# Substitutions in a nanobody modelled against cytidine deaminase

The target was cytidine deaminase, an enzyme that converts cytidine to uridine, and the binder was a 120-residue nanobody. All structures and binding outcomes described here were computed, and none was measured in an assay.

Target sequence: MENKKLIEMAIEARDNSSYTPYSNFKVGAAVEMEDGSVYSGGNIEISSYSPTNCAERTAIFKAVSEGHREIKKIAIVSSGGETFPCGVCRQVIREFGKDVQIIIATTPEDYKVFTLEELLPHSFGPEDLGVKNV

Starting nanobody: DVQLVESGGGLVQPGGSLRLSCAASGDTSRIDYMGWYRQAPGKQRELVATIDRGGSPYYADSVKGRFTISRDNAKNTVYLQMNSLRPEDTAVYYCNALSSVAIGVMRAYWGQGTLVTVSS

This is the structural model for those sequences.
Amino acid sequence: MENKKLIEMAIEARDNSSYTPYSNFKVGAAVEMEDGSVYSGGNIEISSYSPTNCAERTAIFKAVSEGHREIKKIAIVSSGGETFPCGVCRQVIREFGKDVQIIIATTPEDYKVFTLEELLPHSFGPEDLGVKNV
Amino acid sequence: DVQLVESGGGLVQPGGSLRLSCAASGDTSRIDYMGWYRQAPGKQRELVATIDRGGSPYYADSVKGRFTISRDNAKNTVYLQMNSLRPEDTAVYYCNALSSVAIGVMRAYWGQGTLVTVSS
């Protein structure tokens, strides 16, 4: 999928699938899996805070729950400008893809692409526990 | 579910042409994108071209100006016209469709592939 189209899906999820009654800070994510299937999600805030789920994890866990295991690309967009994934979400992305393209977007036409290594250098992964083929 | 059947692969000399076809059947009403990927031996599958419902194409840089994607929505068929073929175009070509199956979910469907060999 073209990066512009993936970002458009992330924007739609930000605007229509987020639950942010406490902060009003909306994030959307869209993940393309290795087979080309795409899953999107918005951030989901919980009043006790710590169970709050990032847009990235919402999208990824939808895909993983359907049996997908390898992320090719992820697009992330917020209501507050350029937004990078938090450290927890970087580790979750690492679990399902070492060679992932991470797209940080403000509009479908205005984005930057990062590797996972650039955002989480020297990371721990499944191979460090003897698990192969994510 | 969507089923995809490719045809038109074969052996061709450098500088030659081939036309690939991919017919979609099953739940075709929700297909947003159709396209072609290719995989050479020992390499990763790579995007060649896509076309959306409205007929707007996208091409990988390596094929721009040589390949043309088109779509016949009435037949649920996508075509890849491949001109000025090079030995580097030798690969298995796979048809792909992305179908909107739920809000926030596009499912990918793949054909079995058709072999294109470009050699003297």

The site on the target comprised helix residues K5, E8, M9, E12, S17, K62 and E66, strand residues E32 and G36 to S40, and loop residues M1, E2, D35 and E34. Residues are numbered sequentially along each chain, without an antibody numbering scheme.

In the starting model, the nanobody's CDR3 ran alongside the target strand, pairing backbones with V38 and S40. Binder Y33 in CDR1 and Y58 in CDR2 lay against target K5 and E2, respectively. Each variant was made from, and compared with, the best design so far.

## I103L and A108W

Model output for I103L with A108W, both in CDR3, showed greatly impaired binding. Binder I103 had only grazed target K62, whereas A108 had rested on target G36 and hydrogen-bonded through its backbone to S37. The variant could not be placed reliably on the target. An indole may not fit where a methyl group lay so close to the strand, although neither change was isolated. The starting design was retained.

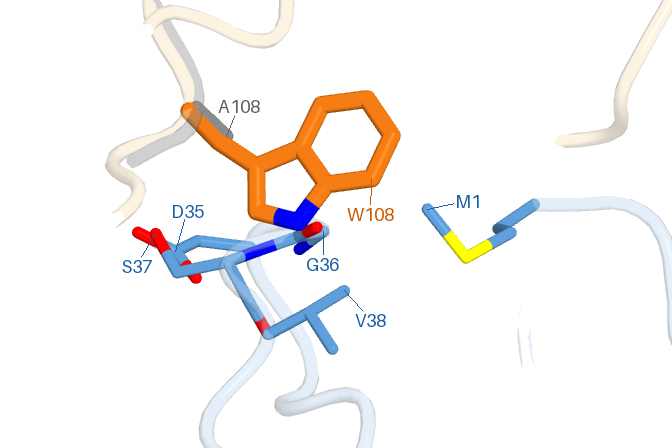
A108W, with the variant laid onto the earlier pose near target D35, G36 and S37 (old side chain gray, new one orange, target residues blue). Each close-up shows one of several predicted models, with close polar atoms joined by dashes; the description keeps to bonds found in a majority of the models.

## R107H and A108N

With R107H and A108N, predicted binding went down sharply, and no dependable pose emerged. Binder R107 had formed a salt bridge with target E66, which the shorter, mostly neutral histidine would struggle to reproduce. Asparagine also added bulk and polarity beside target G36. Either could have contributed, and both were discarded.

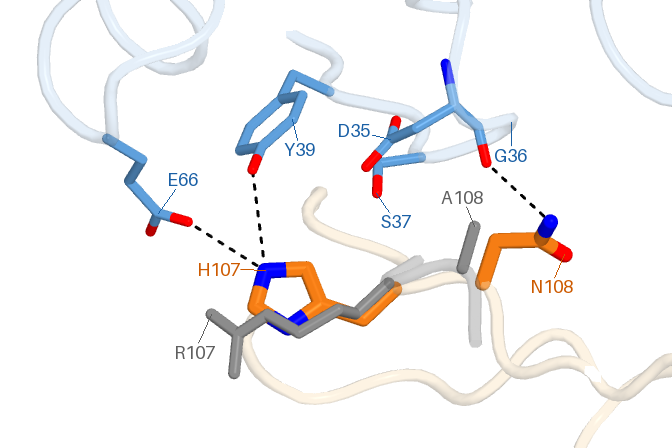
R107H and A108N near target G36, S37, Y39 and E66.

## G104D, R107S and A108P

Applied together, G104D, R107S and A108P were predicted to be highly detrimental, leaving the binding geometry unresolved. Binder G104 had paired with the backbone of target S40, where an added side chain might interfere. Serine removed the charge facing target E66, and proline lacks the amide hydrogen used in strand pairing. With several plausible causes, none could be singled out. The starting design remained the best so far.

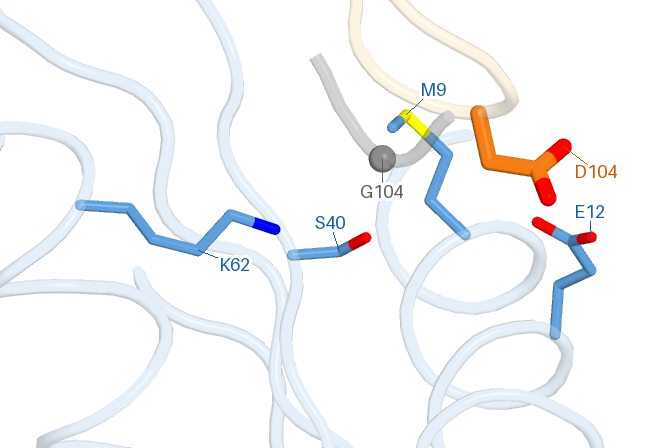
G104D, with the variant laid onto the earlier pose near target E12, S40 and K62.

## T50D and S99A

With T50D and S99A adopted, the target was expected to be held more tightly. In CDR2, T50 had scarcely reached target E2, whereas D50 formed a salt bridge with target K5. Position 99 in CDR3 made no persistent contact as either residue. The new charge pair was the likelier explanation, although an indirect effect of alanine remained possible. Both substitutions were carried forward.

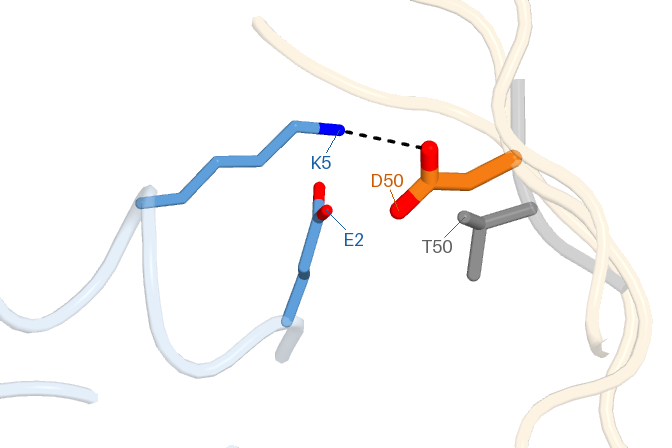
T50D beside target E2 and K5.

## M106Y

Model output for M106Y alone showed improved binding. In CDR3, methionine had packed against target M9 while its backbone paired with V38. Tyrosine preserved both interactions and also packed against V38. Its broad ring probably covered this hydrophobic patch between helix and strand more fully. The variant became the best design so far.

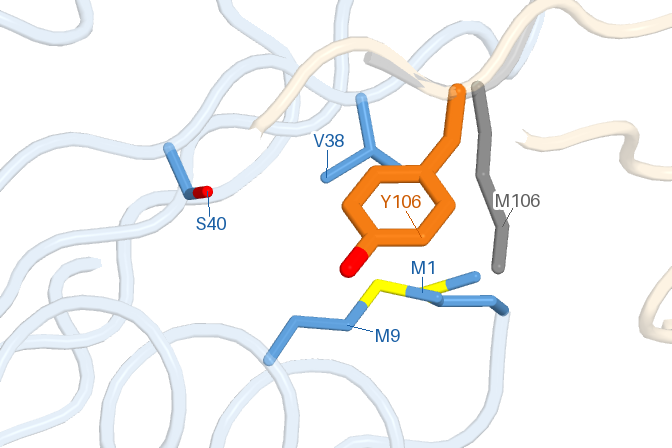
M106Y beside target M9, V38 and S40.

## Y33K, Y58N and R107H

For Y33K, Y58N and R107H, predicted binding went down. Binder Y33 had packed against target K5, but lysine only brushed M1 and K5, bringing a like charge near the latter. Binder N58 kept the packing on target E2 and added a hydrogen bond. H107 reached target E66 through a hydrogen bond in place of the salt bridge, and the bridge from binder D50 to target K5 also disappeared. Losing these charge pairs and the ring may have outweighed the gain. The variant was set aside.

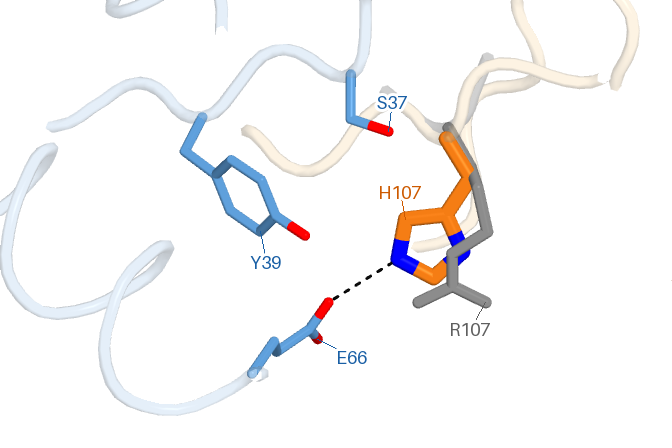
R107H near target S37, Y39 and E66.

## Y33W, D50R and I103F

Applied to this binder, Y33W, D50R and I103F were predicted to be detrimental. Binder W33 packed on target M1 instead of K5, and the charge reversal at position 50 moved its salt bridge from target K5 to E2. F103 lay against target E12, N16 and S17, where isoleucine had only skimmed S17 and K62. Binder Y106 also gained a hydrogen bond to target E12. The contacts did not clearly explain the decline, though releasing K5 may have mattered. None of the three was kept.

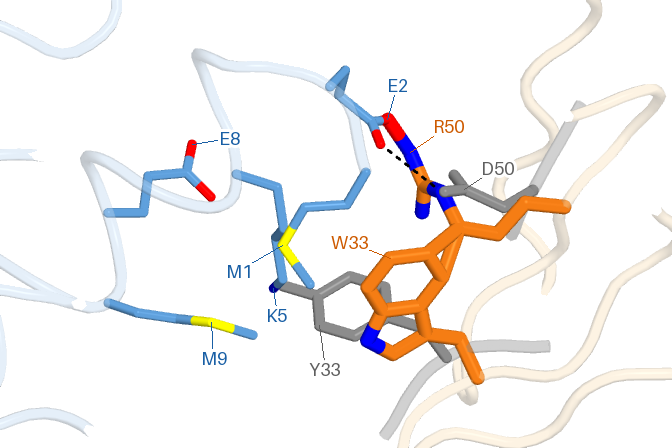
Y33W and D50R near target M1, E2 and K5.

## V105L and Y106W

With V105L and Y106W in place, the target was expected to be held about equally tightly. Leucine packed on target Y39 as valine had, and tryptophan retained the contacts with target M9 and V38, including the backbone pairing. Both positions appeared to tolerate a larger side chain of similar character. The best design so far was unchanged.

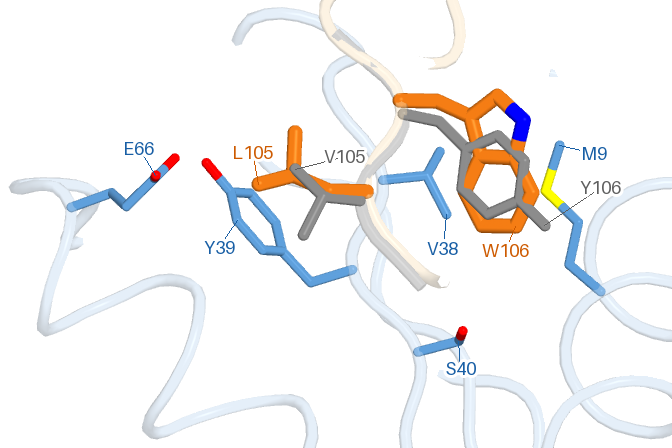
V105L and Y106W beside target M9, V38 and Y39.

## L98Y and A108L

Model output for L98Y with A108L showed severely impaired binding, with no trustworthy placement. Binder L98, in CDR3, had lightly touched target M1, M9, G36 and V38, and A108 had sat against G36. Enlarging both residues may have crowded the same region and pushed the loop off the strand. Neither was retained.

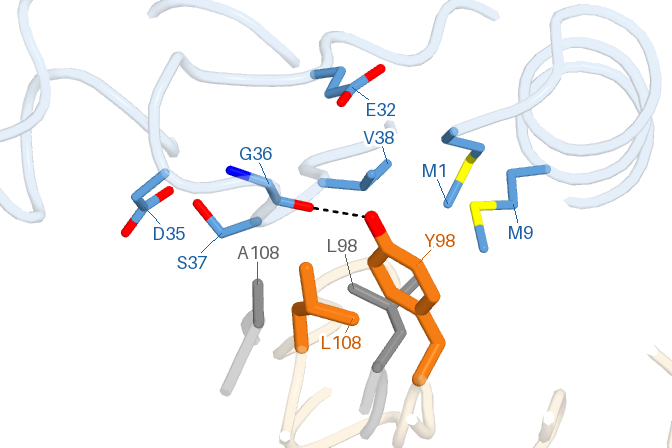
L98Y and A108L near target M1, M9, G36 and V38.

## D50G, Y58L and G104A

For D50G, Y58L and G104A, predicted binding fell steeply, and the pose became uncertain. The changes removed the binder carboxylate facing target K5, replaced the ring on target E2, and added a methyl group where the backbone paired with target S40. As with G104D, glycine may have been needed for close approach or backbone geometry, but the accompanying changes prevented attribution. The variant was dropped.

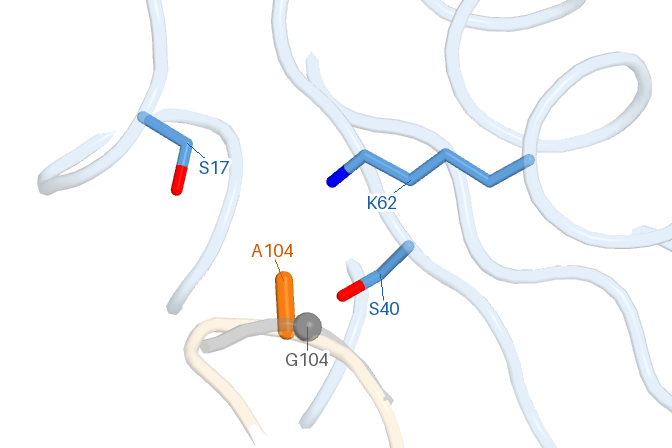
G104A near target S17, S40 and K62.

## I103L

Applied alone, I103L was predicted to be roughly neutral. Like isoleucine, leucine made only glancing contact with target S17 and K62. Binder Y106 gained a hydrogen bond to target E12 without evident benefit. This tolerance pointed to A108W as the likelier cause of the first variant's loss. I103 was kept.

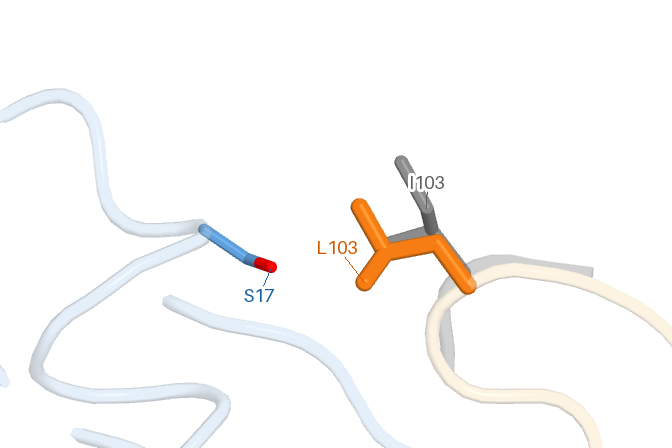
I103L near target S17.

## Y106L and A108L

With Y106L and A108L adopted, the target was expected to be held far more weakly, and no convincing complex was obtained. Leucine removed the ring covering target M9 and V38 and, at position 108, again added bulk against target G36. Both changes could have disturbed the pairing of CDR3 with the strand. The best design so far stood.

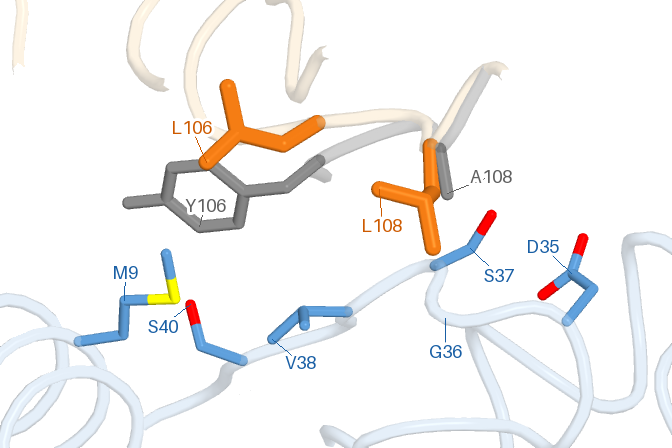
Y106L and A108L, with the variant laid onto the earlier pose near target M9, G36, S37 and V38.

## D50T and Y106L

Model output for D50T with Y106L showed greatly impaired binding. Binder T50 made no lasting contact, although D52 took over the salt bridge to target K5 and G104 gained a backbone hydrogen bond to target S40. L106 still packed on target M9 and V38 and paired with the V38 backbone. The contacts therefore explained little, but leucine may have covered the patch less well than a ring. The variant was not taken further.

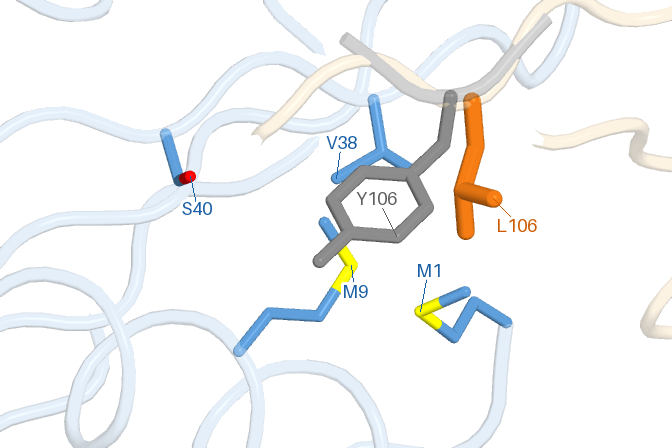
Y106L beside target M9, V38 and S40.

## Y33W, D50T and A99S

For Y33W, D50T and A99S, predicted binding went up. Binder W33 packed on target M1, E2 and K5 and hydrogen-bonded to E2, where tyrosine had packed only on K5. T50 gave up the salt bridge to K5 but packed against and hydrogen-bonded to E2. Position 99 still made no steady contact.

Both W33 and T50 had appeared in poorer variants, so their value probably depended on context: threonine may have left the indole room that arginine had not. All three changes were carried forward, restoring the starting residues at positions 50 and 99.

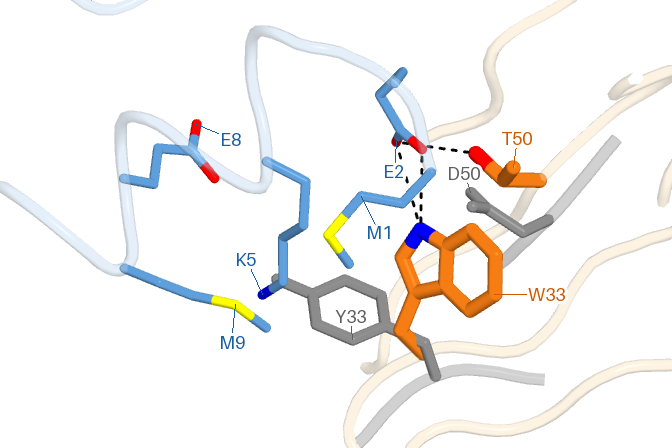
Y33W and D50T near target M1, E2 and K5.

## P57T and I103L

Applied to this design, P57T and I103L were predicted to be beneficial. Position 57 in CDR2 had no stable target contact before or after, and position 103 kept the backbone hydrogen bond it now made to target K62. Binder D52 gained a salt bridge with target K5, while also approaching the like-charged E8. Removing proline may have let CDR2 adjust, but I103L had been tested alone only in an earlier background, so credit could not be assigned. Both were kept.

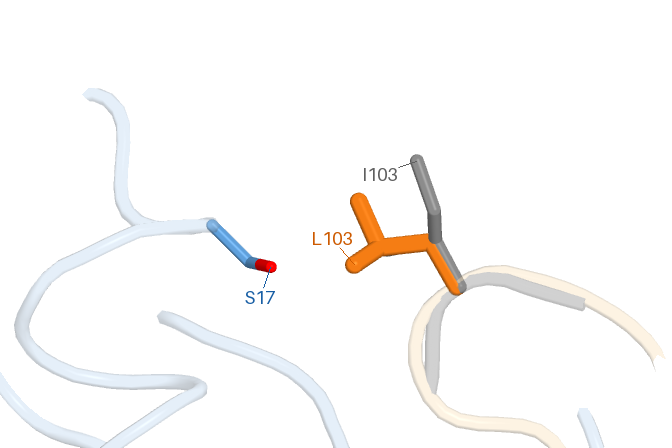
I103L near target S17.

## The final design

This last variant was the best overall, carrying Y33W, P57T, I103L and M106Y relative to the start. Its predicted binding was far better than that of the starting nanobody, and its interface was modelled with confidence.

Final sequence: DVQLVESGGGLVQPGGSLRLSCAASGDTSRIDWMGWYRQAPGKQRELVATIDRGGSTYYADSVKGRFTISRDNAKNTVYLQMNSLRPEDTAVYYCNALSSVALGVYRAYWGQGTLVTVSS

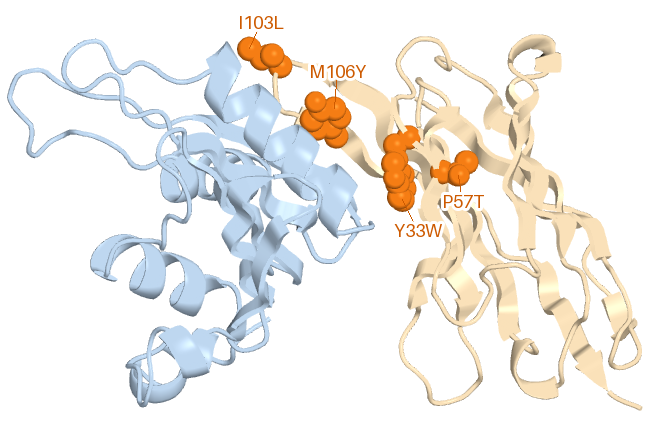
The whole final complex, with the target pale blue, the binder pale orange and side chains differing from the start as orange spheres.

## What the target favored

The predictions favored a CDR3 paired with the target strand, with binder G104 opposite S40 and A108 against G36 and S37. Every variant that replaced either small residue lost a reliable pose, although each also carried other changes. Between them, the models favored valine or leucine at 105 on target Y39, an aromatic ring at 106 over target M9 and V38, and arginine at 107 facing target E66. M106Y was the only gain traced to a single substitution.

At the target's N-terminus, the preferred combination was binder W33 across M1, E2 and K5, with T50 and Y58 on E2 and L98 on M1. An aspartate facing target K5, at binder position 50 or 52, accompanied some gains but did not ensure one. The predictions argued against enlarging positions 104 and 108 and, less firmly, against leucine at 106, loss of the charge at 107, or positive side chains at 33 and 50.